Edits to a minibinder against a PilZ domain-containing protein

The target is a PilZ domain-containing protein, with the sequence: MIRDAEQRRAPRKRATAPIAVKNWFTEQEIGQLGNLSATGVMLLLKSQPRDGAVYQVVFTLHDAHHRQHRVEIGIQEQWHEPAASNGQFWAGYRIVAASEDDVRAIDEWIGPPAD

The starting minibinder has the sequence: MRVFRFDGVEVRVIRDPDLPPNQVRVIVEKDFGDRIARITLVVKASRADKVVERVRAKLGRILRLLAAVGEVTQDDAQ

All structures and binding effects described here are computed predictions, and none has been measured.

Step 1 changes binder arginine 61 to lysine, in the first helix, and predicted affinity rises. Both side chains form salt bridges with target Glu72 and Asp102 and hydrogen-bond to the Glu72 backbone, so the contacts do not explain the gain. This variant becomes the running best.

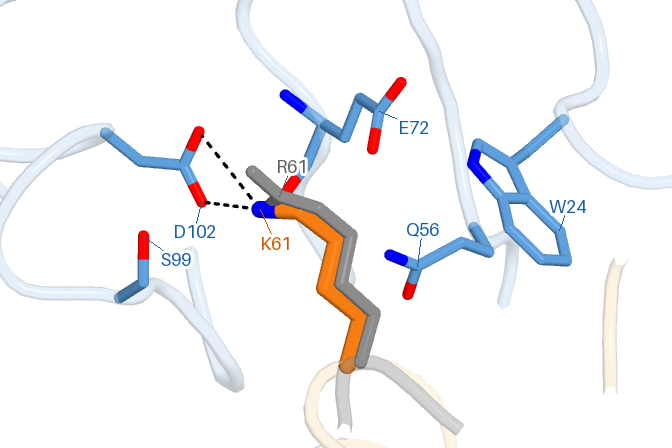
Arginine 61 (gray, old) to lysine (orange, new), with target residues in blue, including Glu72 and Asp102. Throughout, dashed lines are the polar contacts of just the one model drawn; the description keeps to bonds found in a majority of the models.

Step 2, arginine 54 to threonine in the same helix, leaves predicted affinity about level and is not kept. Threonine still rests against target Trp24 but gives up a hydrogen bond to its backbone and a salt bridge with target Glu27. Removing a positive charge near target Arg70 may offset those losses.

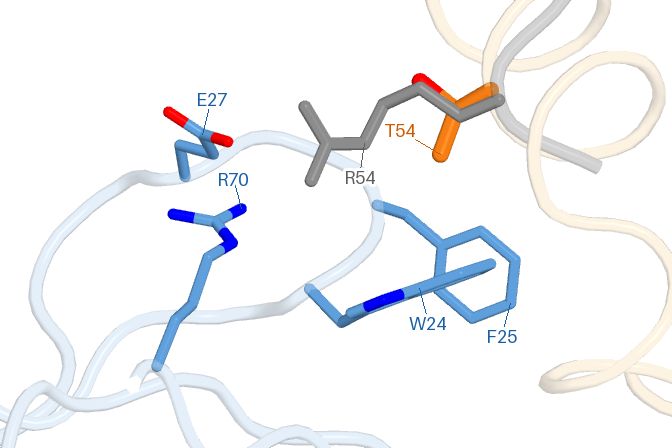
Arginine 54 to threonine, with target Trp24, Glu27 and Arg70.

Step 3 changes leucine 65 to asparagine and alanine 68 to leucine, in the second helix. The variant is predicted to bind far more weakly and is dropped. The original residues lie against target Gln56 and Val96, respectively, whereas the variant cannot be placed reliably on the target. Either added polarity at 65 or added bulk at 68 could be responsible.

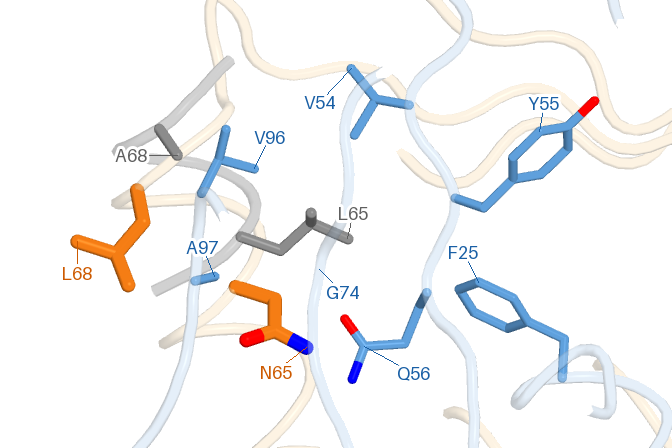
Leucine 65 to asparagine and alanine 68 to leucine, with target Gln56 and Val96.

Step 4 combines isoleucine 62 to glutamate, in the loop between the helices, with glutamine 74 to methionine, in the fifth strand. Predicted affinity falls sharply, and neither is kept. Binder Ile62 contacts target Trp24 and Phe25, while binder Gln74 hydrogen-bonds to the backbone of target Val54. A charge beside aromatic rings and a lost amide are both plausible costs, but the variant's binding mode is uncertain.

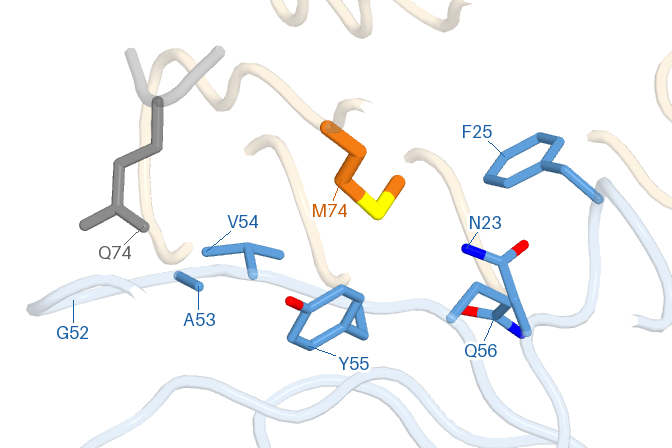
Glutamine 74 to methionine, overlaid on the earlier design's pose, with target Asn23, Val54 and Tyr55.

With step 5, lysine 58 to tyrosine in the first helix, the design is predicted to bind more weakly, so lysine stays. Tyrosine keeps the contact with target Trp24 but cannot replace the salt bridge to target Glu72. The binder also shifts, and its Lys61 loses bonds to target Asp102 and the Glu72 backbone, which may add to the cost.

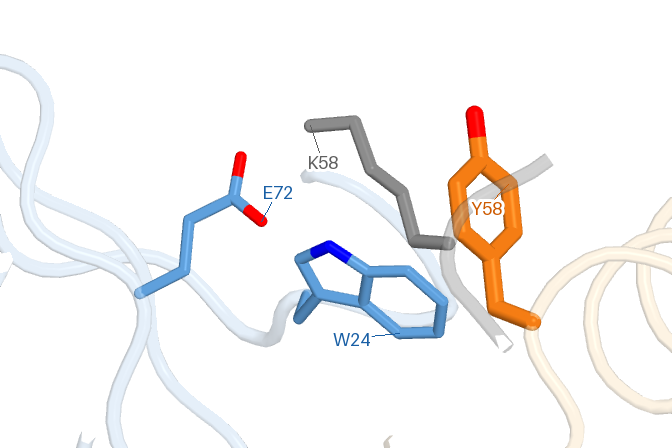
Lysine 58 to tyrosine, with target Trp24 and Glu72.

Step 6 changes lysine 58 to serine and lysine 61 to tyrosine. Predicted affinity falls steeply, and the running best stands. The pair removes the positive charges facing target Glu72 and Asp102, a possible cause, although no dependable model of the complex emerges to confirm it.

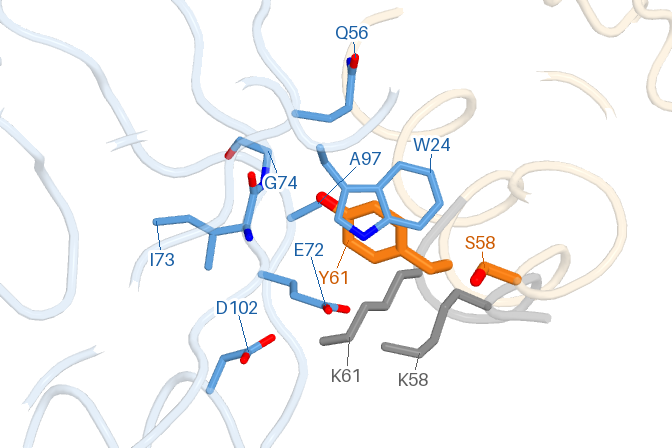
Lysine 58 to serine and lysine 61 to tyrosine, with target Trp24, Glu72 and Asp102.

Step 7, arginine 54 to lysine, makes little difference to predicted affinity and is not adopted. Lysine reproduces the hydrogen bond to the target Trp24 backbone, the salt bridge with target Glu27 and the proximity to target Arg70, consistent with an even exchange.

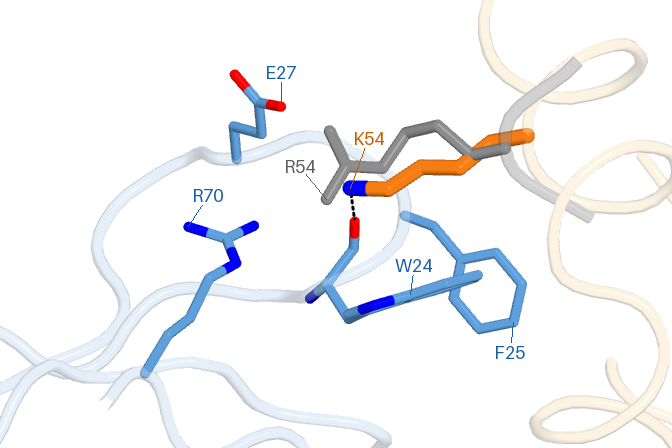
Arginine 54 to lysine, with target Trp24, Glu27 and Arg70.

Step 8 changes leucine 65 to tryptophan. This variant is predicted to bind more tightly and becomes the running best. Where leucine meets only target Gln56, the broad indole ring also reaches Trp24, Phe25 and Glu72. Farther along, binder Val72, Thr73 and Gln74 gain contacts with target Val54, Arg50 and Asn23, respectively. The wider coverage appears to outweigh the losses, which include the salt bridge from binder Lys58 to target Glu72.

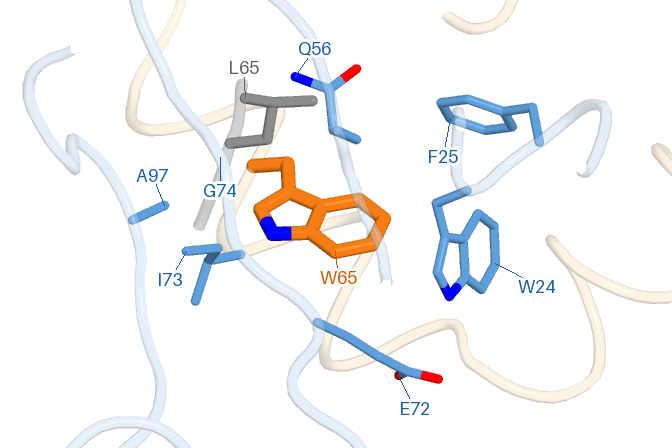
Leucine 65 to tryptophan, with target Trp24, Phe25, Gln56 and Glu72.

In step 9, glutamine 74 to alanine, predicted affinity falls, and glutamine is retained. In the running best it hydrogen-bonds to target Asn23, Gln56 and the Val54 backbone, and lies against Tyr55. Alanine makes no lasting contact, presumably because it is short and lacks a polar group.

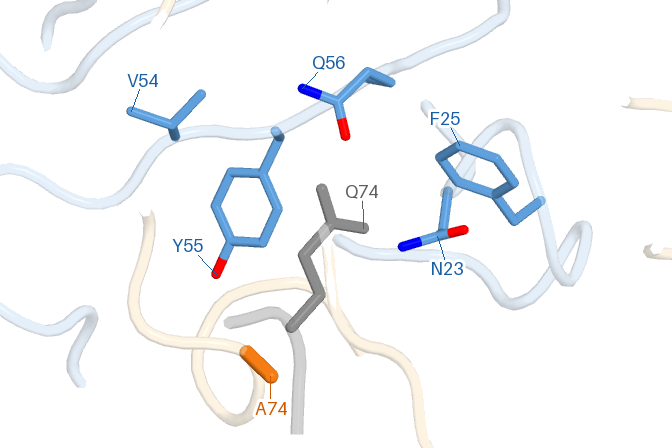
Glutamine 74 to alanine, with target Asn23, Val54, Tyr55 and Gln56.

Step 10 pairs leucine 41 to valine, in the fourth strand, with valine 51 to arginine, in the first helix. Predicted affinity is essentially unchanged, and the pair is set aside. Both positions still touch target Phe25, and the arginine adds a hydrogen bond to its backbone and a salt bridge with target Glu27. Binder Val55 loses contact with that phenylalanine, which may cancel the gains.

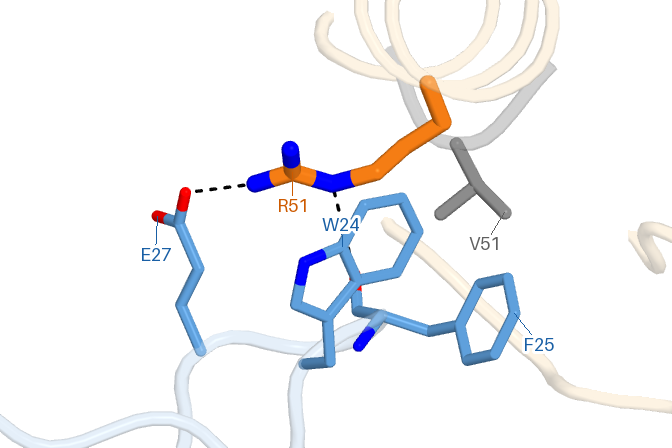
Valine 51 to arginine, with target Trp24, Phe25 and Glu27.

After step 11, arginine 54 to leucine, the design is predicted to bind about as tightly as the running best, which stays in place. Of the arginine's contacts, leucine preserves only the packing against target Trp24. Together with the threonine result, this suggests that the arginine's polar contacts bring little net benefit.

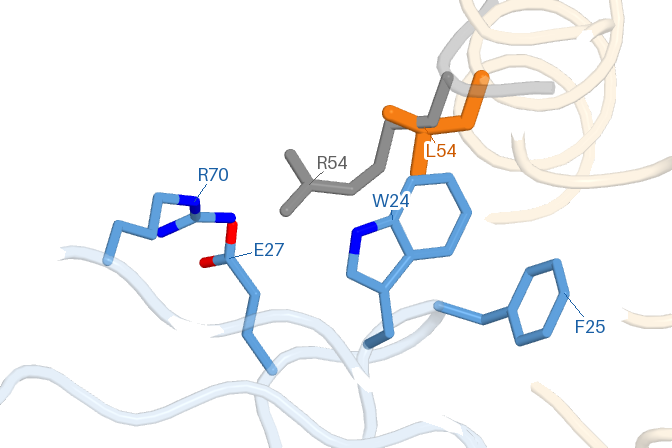
Arginine 54 to leucine, with target Trp24, Glu27 and Arg70.

Step 12 changes lysine 61 to alanine and tryptophan 65 to methionine. Predicted affinity falls a long way, and both are discarded. Alanine forfeits the salt bridges to target Glu72 and Asp102 and only grazes Gln56. Methionine contacts target Val54 and Gln56 but no longer reaches Trp24 or Phe25. Either loss could matter, and their shares cannot be separated.

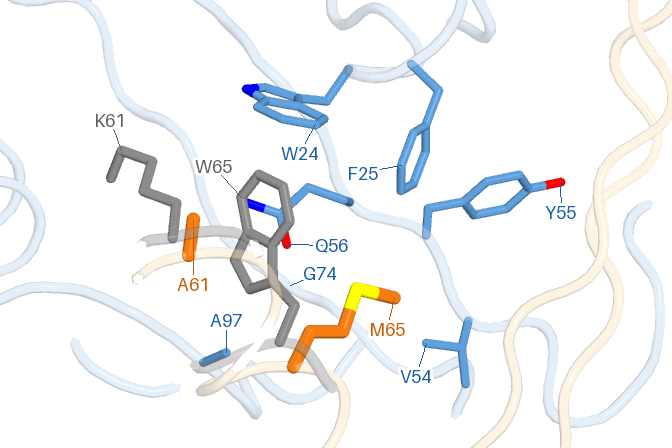
Lysine 61 to alanine and tryptophan 65 to methionine, with target Trp24, Phe25, Val54 and Gln56.

Step 13, arginine 47 to tyrosine with arginine 54 to phenylalanine, gives a design predicted to bind much more weakly, which is not kept. Both first-helix arginines form salt bridges with target Glu27, and the variant finds no well-defined position on the target. Since position 54 tolerates uncharged residues, the cause may be the edit at 47, the ring's bulk at 54, or losing both charges together.

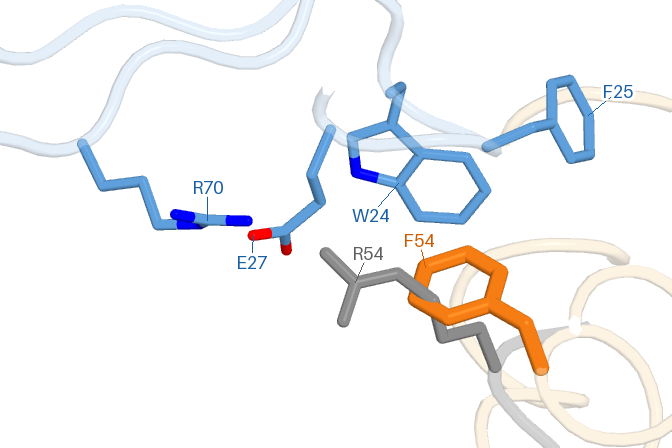
Arginine 54 to phenylalanine, with target Trp24, Phe25 and Glu27.

Step 14 changes lysine 58 to histidine and lysine 61 to histidine. A large fall in predicted affinity follows, so the lysines remain. Both histidines touch target Trp24, but the salt bridges from position 61 to target Glu72 and Asp102 disappear, probably because histidine is shorter and mostly neutral. Binder Thr73 and Gln74 also lose hydrogen bonds, so the cost may extend beyond the edited helix.

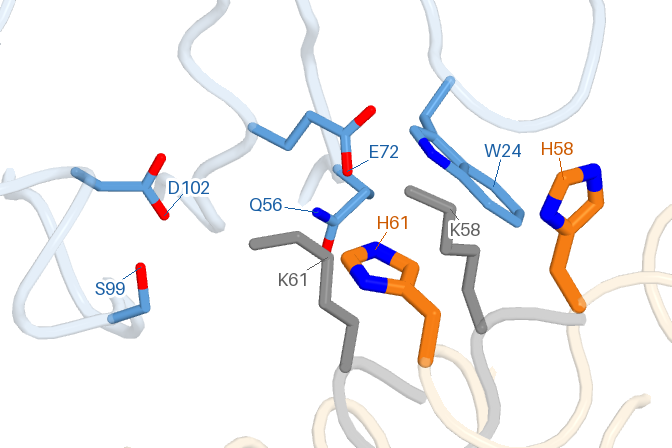
Lysines 58 and 61 to histidine, with target Trp24, Glu72 and Asp102.

In step 15, isoleucine 62 to tyrosine, the binder is predicted to bind far more weakly, and the edit is rejected. Isoleucine fits against target Trp24 and Phe25, where a larger ring with a hydroxyl may not be accommodated. The modelled complex is too uncertain to check this.

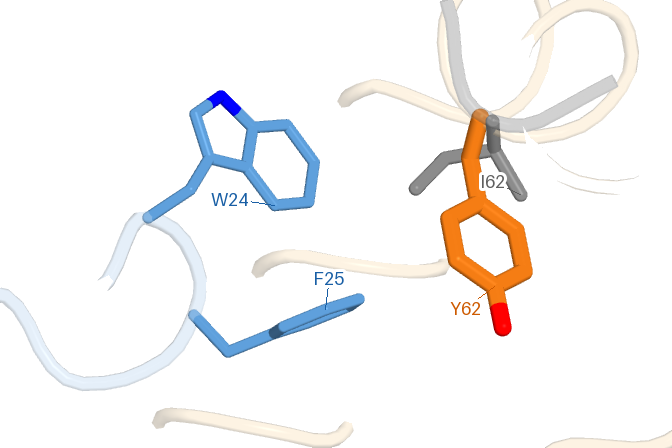
Isoleucine 62 to tyrosine, with target Trp24 and Phe25.

Step 16 changes glutamine 74 to valine, and predicted affinity falls, leaving the running best unchanged. Valine maintains contact with target Tyr55 but loses the hydrogen bonds to target Asn23, Val54 and Gln56. Nonpolar contact alone seems a poor substitute for the amide.

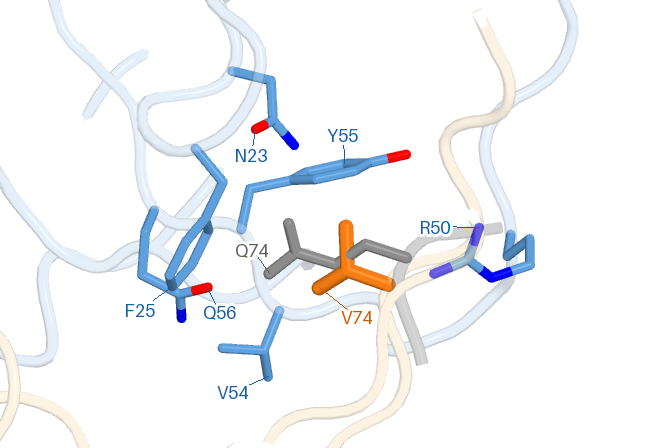
Glutamine 74 to valine, with target Asn23, Val54, Tyr55 and Gln56.

Step 17 combines lysine 50 to glutamate, in the first helix, with valine 69 to tyrosine, in the second. Predicted affinity rises, and both edits carry forward. Position 50 loses its salt bridge with target Glu27 and makes no lasting contact. Valine only brushes target Val54 and Gln56, whereas tyrosine lies against both, reaches Val96 and hydrogen-bonds to Gln56. That fuller contact could explain the gain, though neither edit is tested alone.

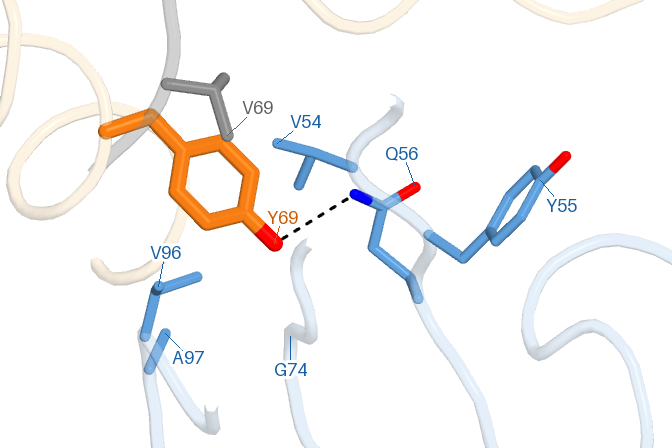
Valine 69 to tyrosine, with target Val54, Gln56 and Val96.

Step 18 changes lysine 61 to arginine and, in the adjoining loop, leucine 63 to proline. The variant is predicted to bind more tightly and becomes the running best. The binder shifts, and proline meets target Trp24 and Gln56, where leucine had no stable contact. Arginine stays against target Trp24 but lacks the lysine's salt bridge to Glu72. Proline may stiffen the loop in a useful shape, but the gain belongs to the pair.

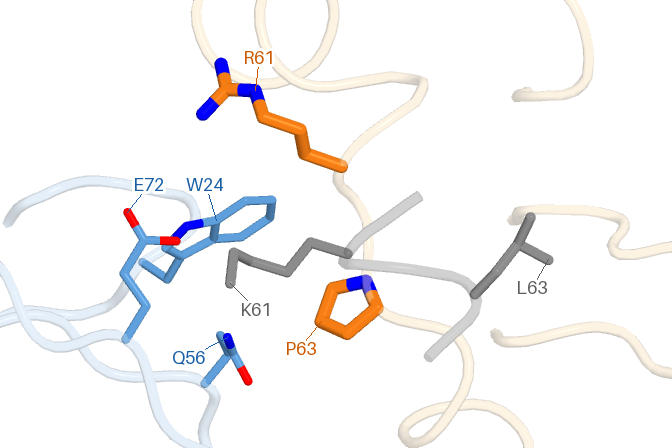
Lysine 61 to arginine and leucine 63 to proline, with target Trp24, Gln56 and Glu72.

The design from step 18 is the best overall and is predicted to bind far more tightly than the start, with a confidently modelled interface. It carries Glu50, Pro63, Trp65 and Tyr69, with position 61 back at arginine. Its sequence is: MRVFRFDGVEVRVIRDPDLPPNQVRVIVEKDFGDRIARITLVVKASRADEVVERVRAKLGRIPRWLAAYGEVTQDDAQ

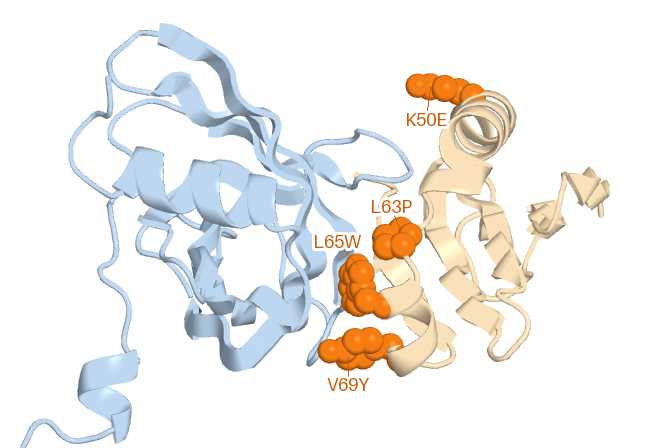
The final complex, with the target pale blue, the binder pale orange and side chains that differ from the start as orange spheres.

The predictions favor a binder that covers two largely nonpolar target patches, the Trp24 and Phe25 loop and the strand surface around Val54, Gln56 and Val96. In the final design, binder Ile62 and Pro63 supply compact nonpolar side chains against the loop, while the large aromatics Trp65 and Tyr69 cover the strands. At binder position 74 the predictions favor glutamine, whose amide can hydrogen-bond to target Asn23 and the Val54 backbone.

They also favor long, positive side chains at binder positions 58 and 61, beside target Trp24, although their particular salt bridges come and go. Binder position 54 is more permissive, accepting threonine, lysine or leucine. The predictions argue against tyrosine at 58 or 62 and small nonpolar residues at 74. On the less specific evidence of paired edits, they also disfavor glutamate at 62, a smaller or more polar residue at 65, and removing both positive charges from 58 and 61 or from 47 and 54.